Tuning a minibinder against a Halobacillus TubC docking domain protein

The surface this binder covers has three parts: a largely hydrophobic patch of beta strands, a polar stretch of helix, and a set of loops. It belongs to a TubC N-terminal docking domain-containing protein from Halobacillus, and the sequence here may be just one domain of it.

Target: MSAGEIIRLVENEGCSLEAMNGRLKITQGERLDPSLVEWVKKNKAEIVAVLNRDKEAQGIGFLVGLYGSIYMQSLGKRSHVYLEDMSEWWELRRETYTETASYSKILAKGTFPDVLQRASSYFNYIKGVSA

Starting binder, 76 residues: MVDAVLPVNPFGVKVYFRSEKAKEKFLKKIKTSKKLIELLKKLGVENYTLEEDEYIITLKSSNIKPDAKVLELTLD

A model of the two together, with the target as the first chain:
């Protein structure tokens, strides 16, 4: 069971998870099934890593599609940019739309920090060109 | 608070839900919520087909006119 799956199960019960200074807080955690609480405790480090990764992506303008696995942002009027966990690498790609078709271009592949930095640089470049 | 994120493109809307309960709430409200129905109409999502996966619903439509964008959705 992945950290993202655990986060979704917690939210499905009406609760939420927050990472604060490397610690993990379960809001309304007394309502959770004890076995789910044990899964959260057992996977604390991975859950904190996912929550922090989500925050990092949000910090440069991404919206979180699925916890720890896919992030997305609009680019101009005809494109979306996706940052996605492809299991063995993170992929930054642009999908561009016409009236009749969609086209995909991979902008970067690599570790999350490297690909996130490439996304940040790309967004700053586009913003500067449009200014 | 955010129930879903939805990328909109000329060929449809794909709705990524935070939880199963958020998806169930969407399925109920797509039939009853004037606010949600009007949002989809503004996006050009009319006469759509609906495909359902674990945490994703795809609304396919051929006449979406708005610019491509990614939205956050909060359901009451």

None of these binders has been made or assayed, so every structure and binding effect is a prediction.

At the start, binder Val5, Tyr16 and Val70 cover the strand patch around target Leu63 and Met72. Binder residues 19 to 21 meet the helix at target Asn12, while binder residues 9 to 11 lie along the target from Tyr97 to Ala101. Each step applies one or more swaps to the parent sequence, meaning the best binder so far, and is compared with it.

Step 1, V5W/E20A/D67E, ranks far lower. Binder Val5 sits against target Leu63 and Met72, whereas the tryptophan lies on Val64 and Gly65, perhaps because it is too bulky for the original spot. Binder residues 19 to 21 also lose contacts with target Asn12, while the new Glu67 still touches target Lys77. No single swap can be assigned the blame.

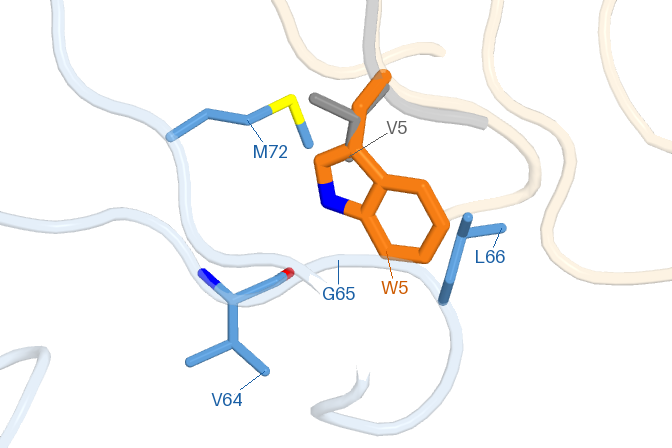
V5W near target Val64, Gly65, Leu66 and Met72, with the old binder overlaid on the new pose, the old side chain gray, the new one orange and target residues blue. Throughout, dashed lines are the polar contacts of just the one model drawn; some don't hold up in repeat predictions, and the text doesn't count them.

Step 2, S19T, is computed to be favorable and joins the parent sequence. Threonine rests against target Glu11 and Asn12 as serine does, and the backbone of binder Arg18 gains a hydrogen bond to target Arg8. The branched side chain may steady this loop against the helix.

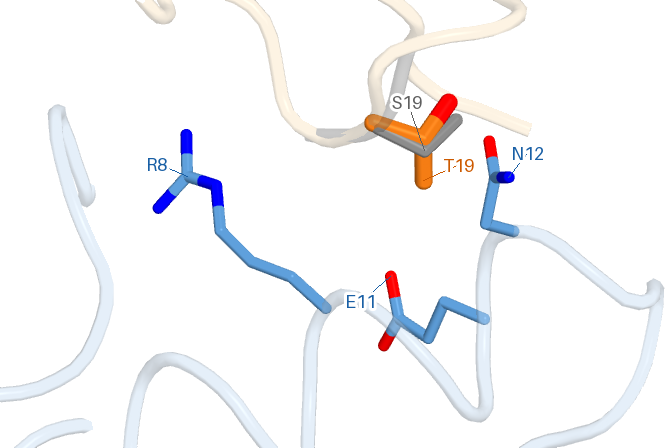
S19T beside target Arg8, Glu11 and Asn12.

With F17I/K21E in step 3, predicted affinity is lower. Binder Lys21 packs against target Asn12 and makes two hydrogen bonds with it, but glutamate hardly reaches it. One of those bonds runs from the lysine side chain to the target backbone, and a carboxylate cannot act as that donor. Binder Thr19 also leaves Asn12, and position 17 loses its backbone bond to target Arg8, so either swap could contribute.

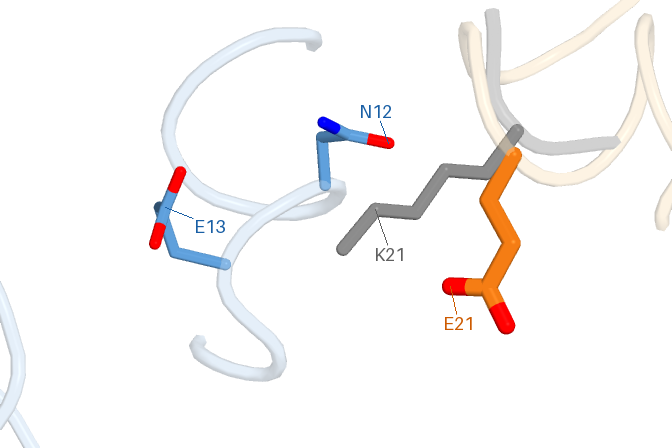
K21E next to target Asn12 and Glu13.

The calculation strongly disfavors step 4, R18T. Binder Arg18 forms a salt bridge with target Glu11, packs and hydrogen bonds with Tyr67, and bonds through its backbone to Arg8. Short, neutral threonine only grazes those three, and binder Tyr16 comes off target Gly65. Lost reach and charge are the likely cause.

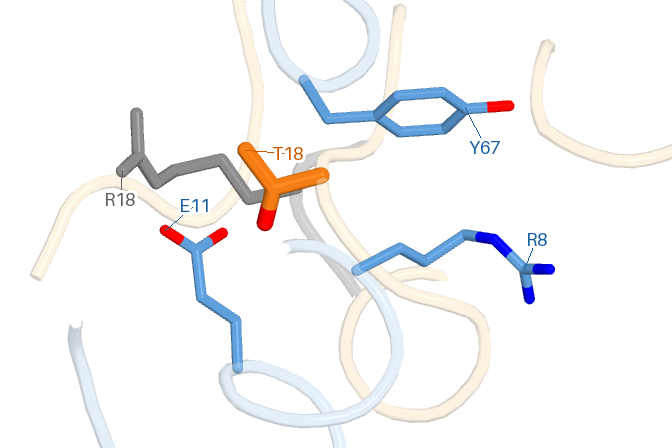
R18T with target Arg8, Glu11 and Tyr67.

Step 5 is V5S, which ranks lower. Serine finds a hydrogen bond to the backbone of target Val64 but gives up the valine's contact with Leu63 and Met72. Binder Arg18 also loses its bond to target Tyr67. A polar bond, which must compete with water, seems a poor trade for hydrophobic packing here.

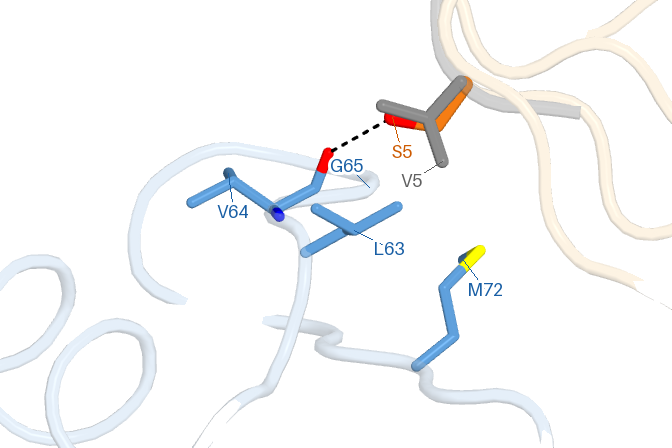
V5S among target Leu63, Val64, Gly65 and Met72.

E20F in step 6 is much less likely to bind, by the model. The backbone bond from binder Glu20 to target Asn12 disappears and the pose shifts. Binder Pro7 picks up target Tyr82, but binder Tyr16 leaves target Gly65, and binder Arg18 loses its bonds to target Arg8 and Tyr67. A large aromatic ring apparently upsets the seating at this polar edge.

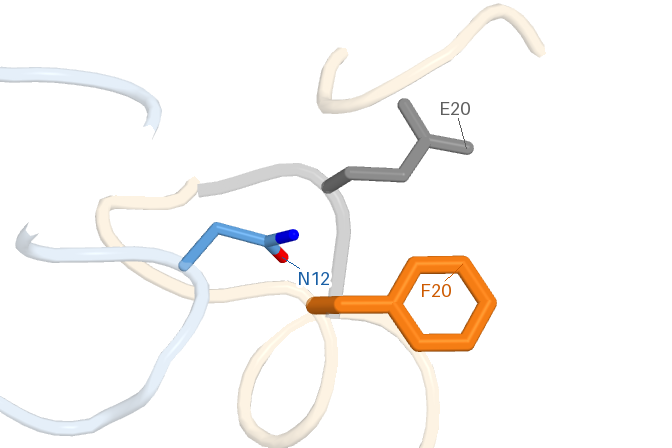
E20F beside target Asn12.

Step 7, R18K/I57V/D76N, is computed to be very unfavorable. The variant cannot be placed reliably on the target, so there are no new contacts to explain it. Of the three binder residues, only Arg18 has steady target contacts in the parent sequence, but the other swaps could act through the fold.

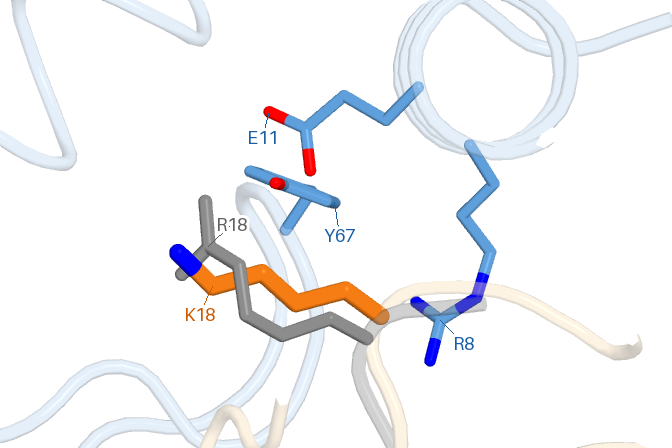
R18K overlaid on the earlier design's pose, with target Arg8, Glu11 and Tyr67.

Predicted affinity is lower for R18S in step 8. Serine loses the salt bridge to target Glu11 and only brushes Arg8 and Tyr67, while binder Tyr16 again leaves target Gly65. As with threonine, a small hydroxyl side chain seems unable to stand in for arginine.

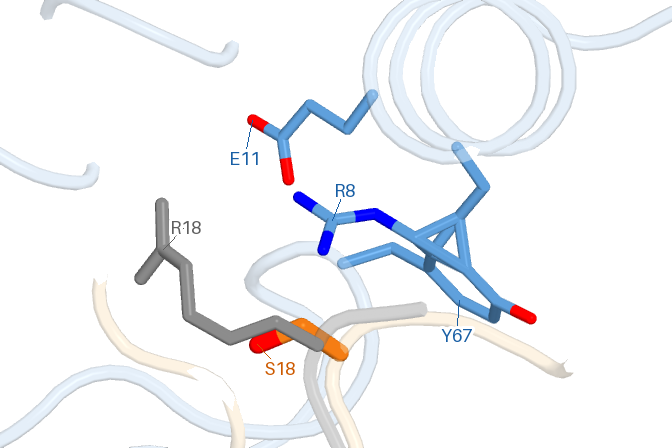
R18S with target Arg8, Glu11 and Tyr67.

Step 9, V70L, ranks far below the parent sequence. Binder Val70 nestles among target Leu63, Met72, Gln73 and His80, with a backbone bond to Ser74. With leucine, no trustworthy binding arrangement emerges. The site is probably too snug for an extra carbon and different branching.

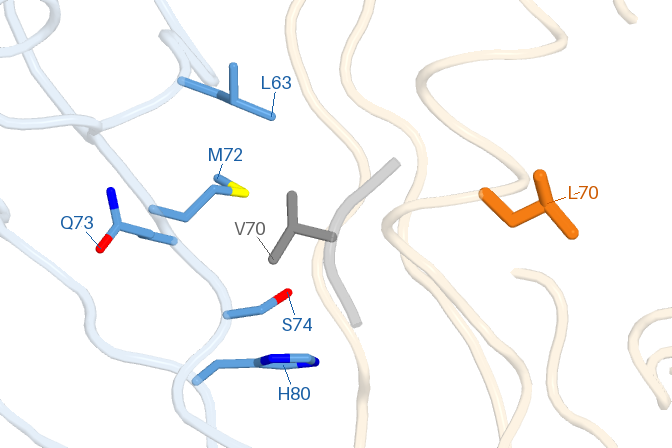
V70L overlaid on the earlier design's pose, with target Leu63, Met72, Gln73, Ser74 and His80.

In step 10, R18Q/E20S is disfavored by the calculation. Binder Gln18 still touches target Tyr67 and bonds to the backbone of Val64, and binder Ser20 bonds to target Asn12. The salt bridge to target Glu11 is gone, however. The missing charge may matter, though the two swaps are not separated.

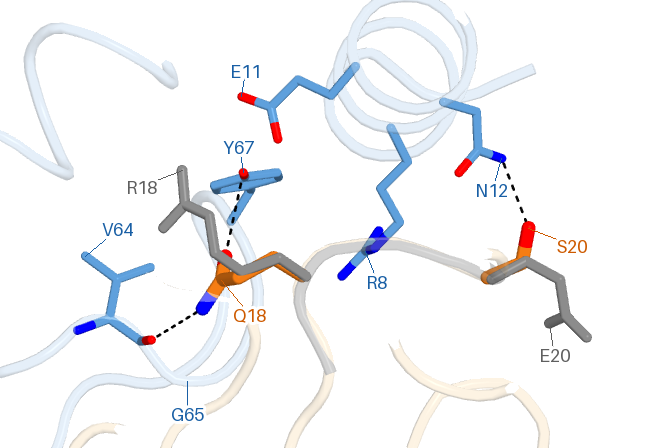
R18Q/E20S with target Arg8, Glu11, Asn12, Val64 and Tyr67.

Step 11 combines V8A/Y16F/R18H, and predicted affinity is far lower. In the parent sequence, the backbone of Val8 bonds to target His80, and binder Tyr16 lies across target Gly65, Leu66, Ile70 and Met72. With binder Arg18 replaced too, three contact points change together. The variant has no dependable pose, which leaves the cause open.

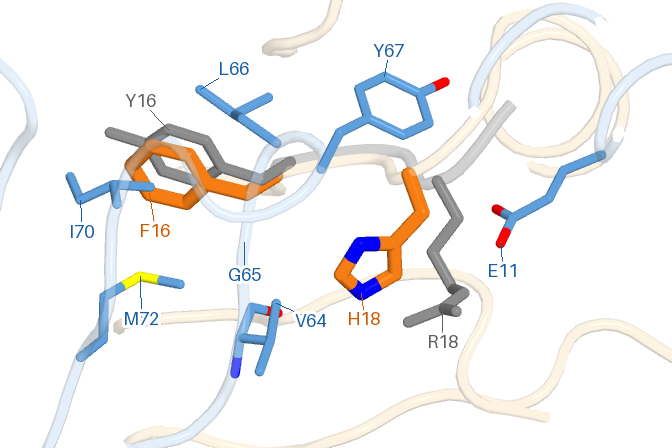
Y16F/R18H with target Glu11, Gly65, Leu66, Tyr67, Ile70 and Met72.

Step 12, F17L/R18K, ranks higher, and both swaps carry forward. Binder Lys18 keeps the backbone bond to target Arg8 and trades the contacts with Glu11 and Tyr67 for a hydrogen bond to the backbone of Val64. Binder Leu17 loses the phenylalanine's backbone bond to target Arg8 and only skims Leu66, but binder Ile56 now packs against that target leucine. Lysine is therefore acceptable in this setting, which suggests that its companion swaps matter here, in step 7, or in both.

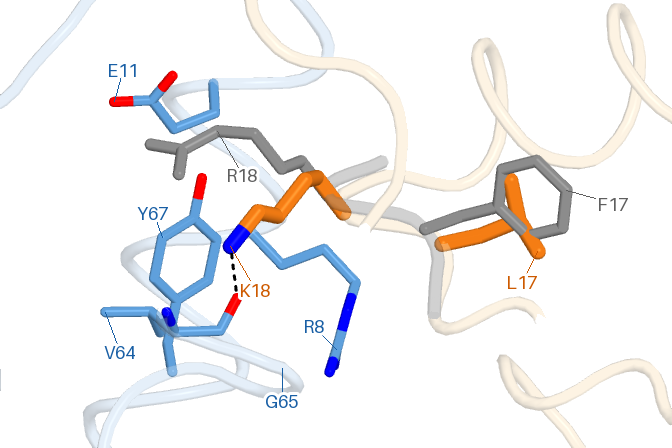
F17L/R18K with target Arg8, Glu11, Val64, Gly65 and Tyr67.

L71I in step 13 leaves predicted affinity about the same and is not kept. Neither side chain makes steady contact with the target, which may be why the swap is tolerated right beside binder Val70.

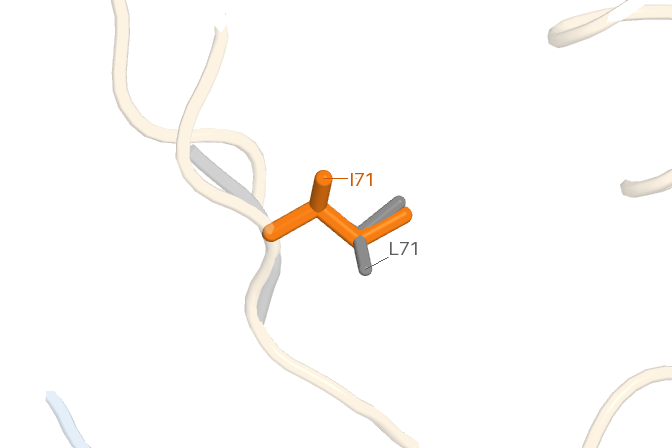
L71I, with no target residue near enough to draw.

Step 14, M1K/P7A/L39K, is favored by the calculation and becomes the parent sequence. Binder Lys1 forms a salt bridge with target Glu11, where methionine has no lasting contact. Binder Ala7 touches target Met72 more lightly than proline does, and position 39 stays out of the interface. Giving Glu11 a positive partner again is a plausible source of the gain, but that swap is not tested alone.

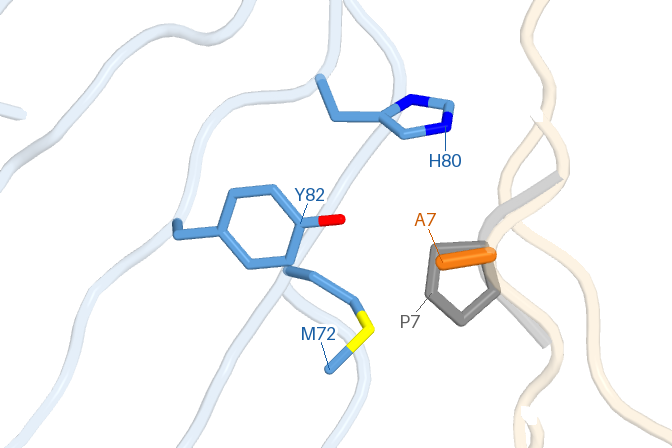
P7A near target Met72, His80 and Tyr82.

Step 15, Y55W/L71M, ranks about level, so the parent sequence stands. Tryptophan lies against target Arg8 as tyrosine does, and methionine, like leucine, only grazes target Leu63. The backbone bond from binder Lys18 to target Arg8, absent in the current parent sequence, reappears without evident benefit.

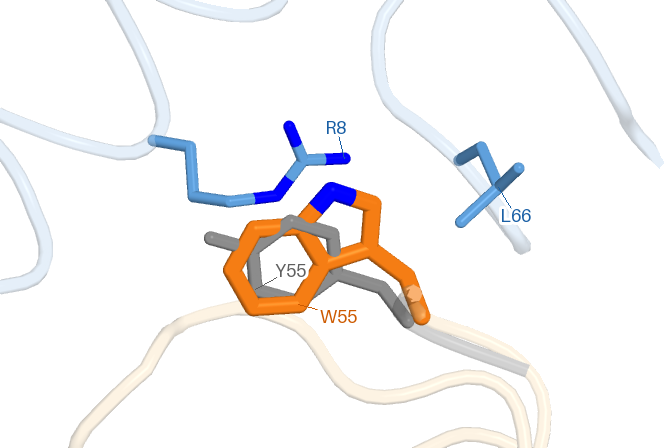
Y55W beside target Arg8 and Leu66.

The calculation is indifferent to K21R in step 16, and lysine stays. Arginine reproduces the packing and both hydrogen bonds with target Asn12, as might be expected of another long, positive donor.

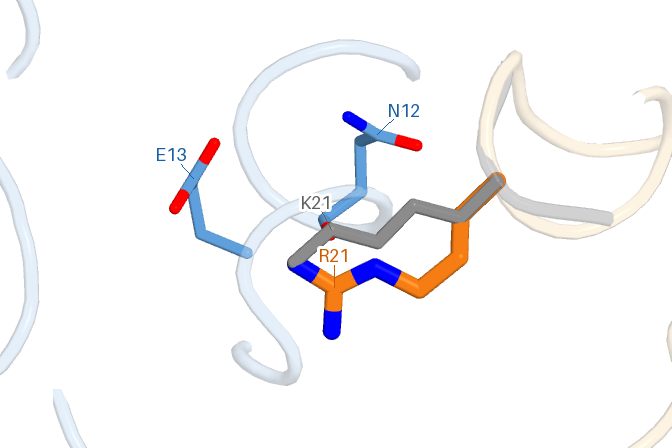
K21R next to target Asn12 and Glu13.

L17M/L71F in step 17 is about as likely to bind, by the model, and is set aside. Before and after, binder position 17 scarcely meets target Leu66, and position 71 scarcely meets target Leu63. Both seem too peripheral for these hydrophobic exchanges to register.

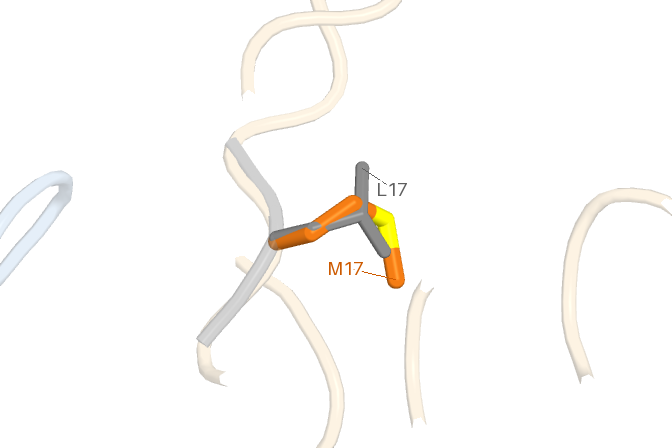
L17M, with no target residue close enough to show.

Step 18, E20A/Y55F, is computed to be roughly neutral and is not adopted. Binder Ala20 keeps the backbone bond to target Asn12, and binder Phe55 still covers target Arg8. Neither the acid group nor the hydroxyl appears necessary. This also points away from E20A as the problem in step 1, although the background differs.

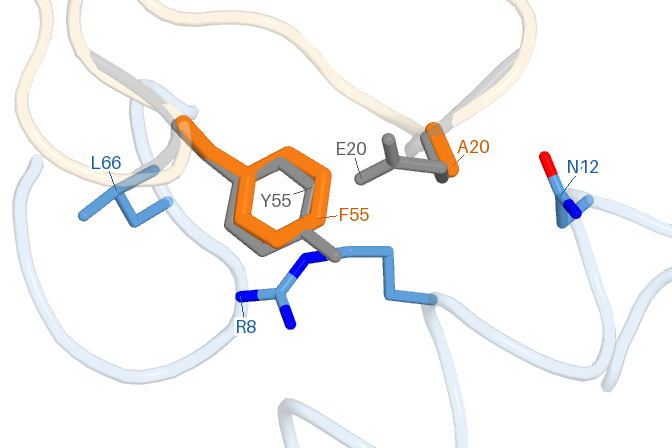
E20A/Y55F with target Arg8, Asn12 and Leu66.

Step 19, N9Y/P10I/T19N, ranks far lower. Binder Tyr9 stays on target Tyr97, and binder Ile10 extends from there to target Glu99, Thr100 and Ala101. It may crowd binder Phe11, which loses target Glu99 and Ser102. Binder Asn19 keeps target Asn12 but drops the threonine's contacts with Arg8 and Glu11. Elsewhere, binder Tyr55 gains a bond to target Arg8 and binder Tyr16 leaves target Gly65. The losses apparently outweigh the gains, with no one swap isolated.

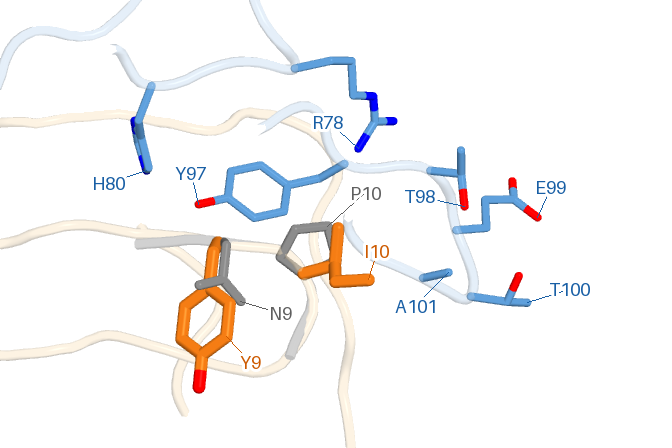
N9Y/P10I with target Arg78, His80 and Tyr97 through Ala101.

The best design overall comes from step 14 and carries M1K/P7A/F17L/R18K/S19T/L39K. It ranks far higher than the starting binder, and its interface is predicted with confidence.

Final binder: KVDAVLAVNPFGVKVYLKTEKAKEKFLKKIKTSKKLIEKLKKLGVENYTLEEDEYIITLKSSNIKPDAKVLELTLD

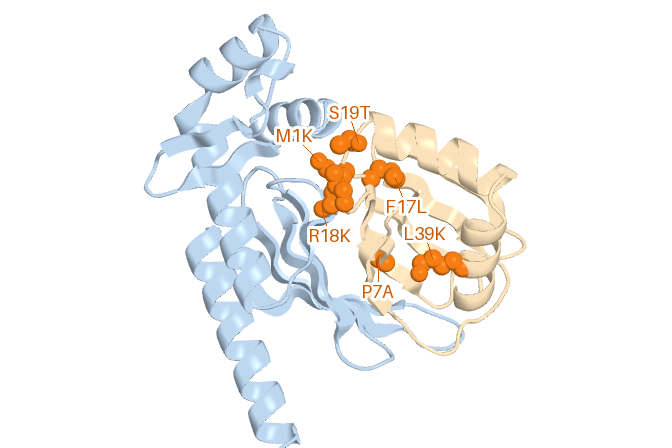
The whole final complex, with the target pale blue, the binder pale orange and side chains that differ from the start as orange spheres.

On the strand patch, the predictions favor compact hydrophobic side chains: valines at binder positions 5 and 70 against target Leu63 and Met72, with binder Tyr16 and Ile56 covering target Leu66. Toward the loops, the favored design retains binder Asn9, Pro10 and Phe11 along target residues 97 to 102, plus backbone bonds from binder Val8 and Ala68 to target His80 and Lys77.

Around the helix, they favor a long positive side chain at binder position 18, threonine at 19, lysine or arginine at 21 for target Asn12, and probably a positive partner for target Glu11, such as binder Lys1. All three aromatics tried at binder position 55 suit target Arg8, and positions 17 and 71 allow some hydrophobic variety. The calculations argue against serine at binder position 5, short neutral residues at 18, a bulky ring at 20, and even the small increase from valine to leucine at 70.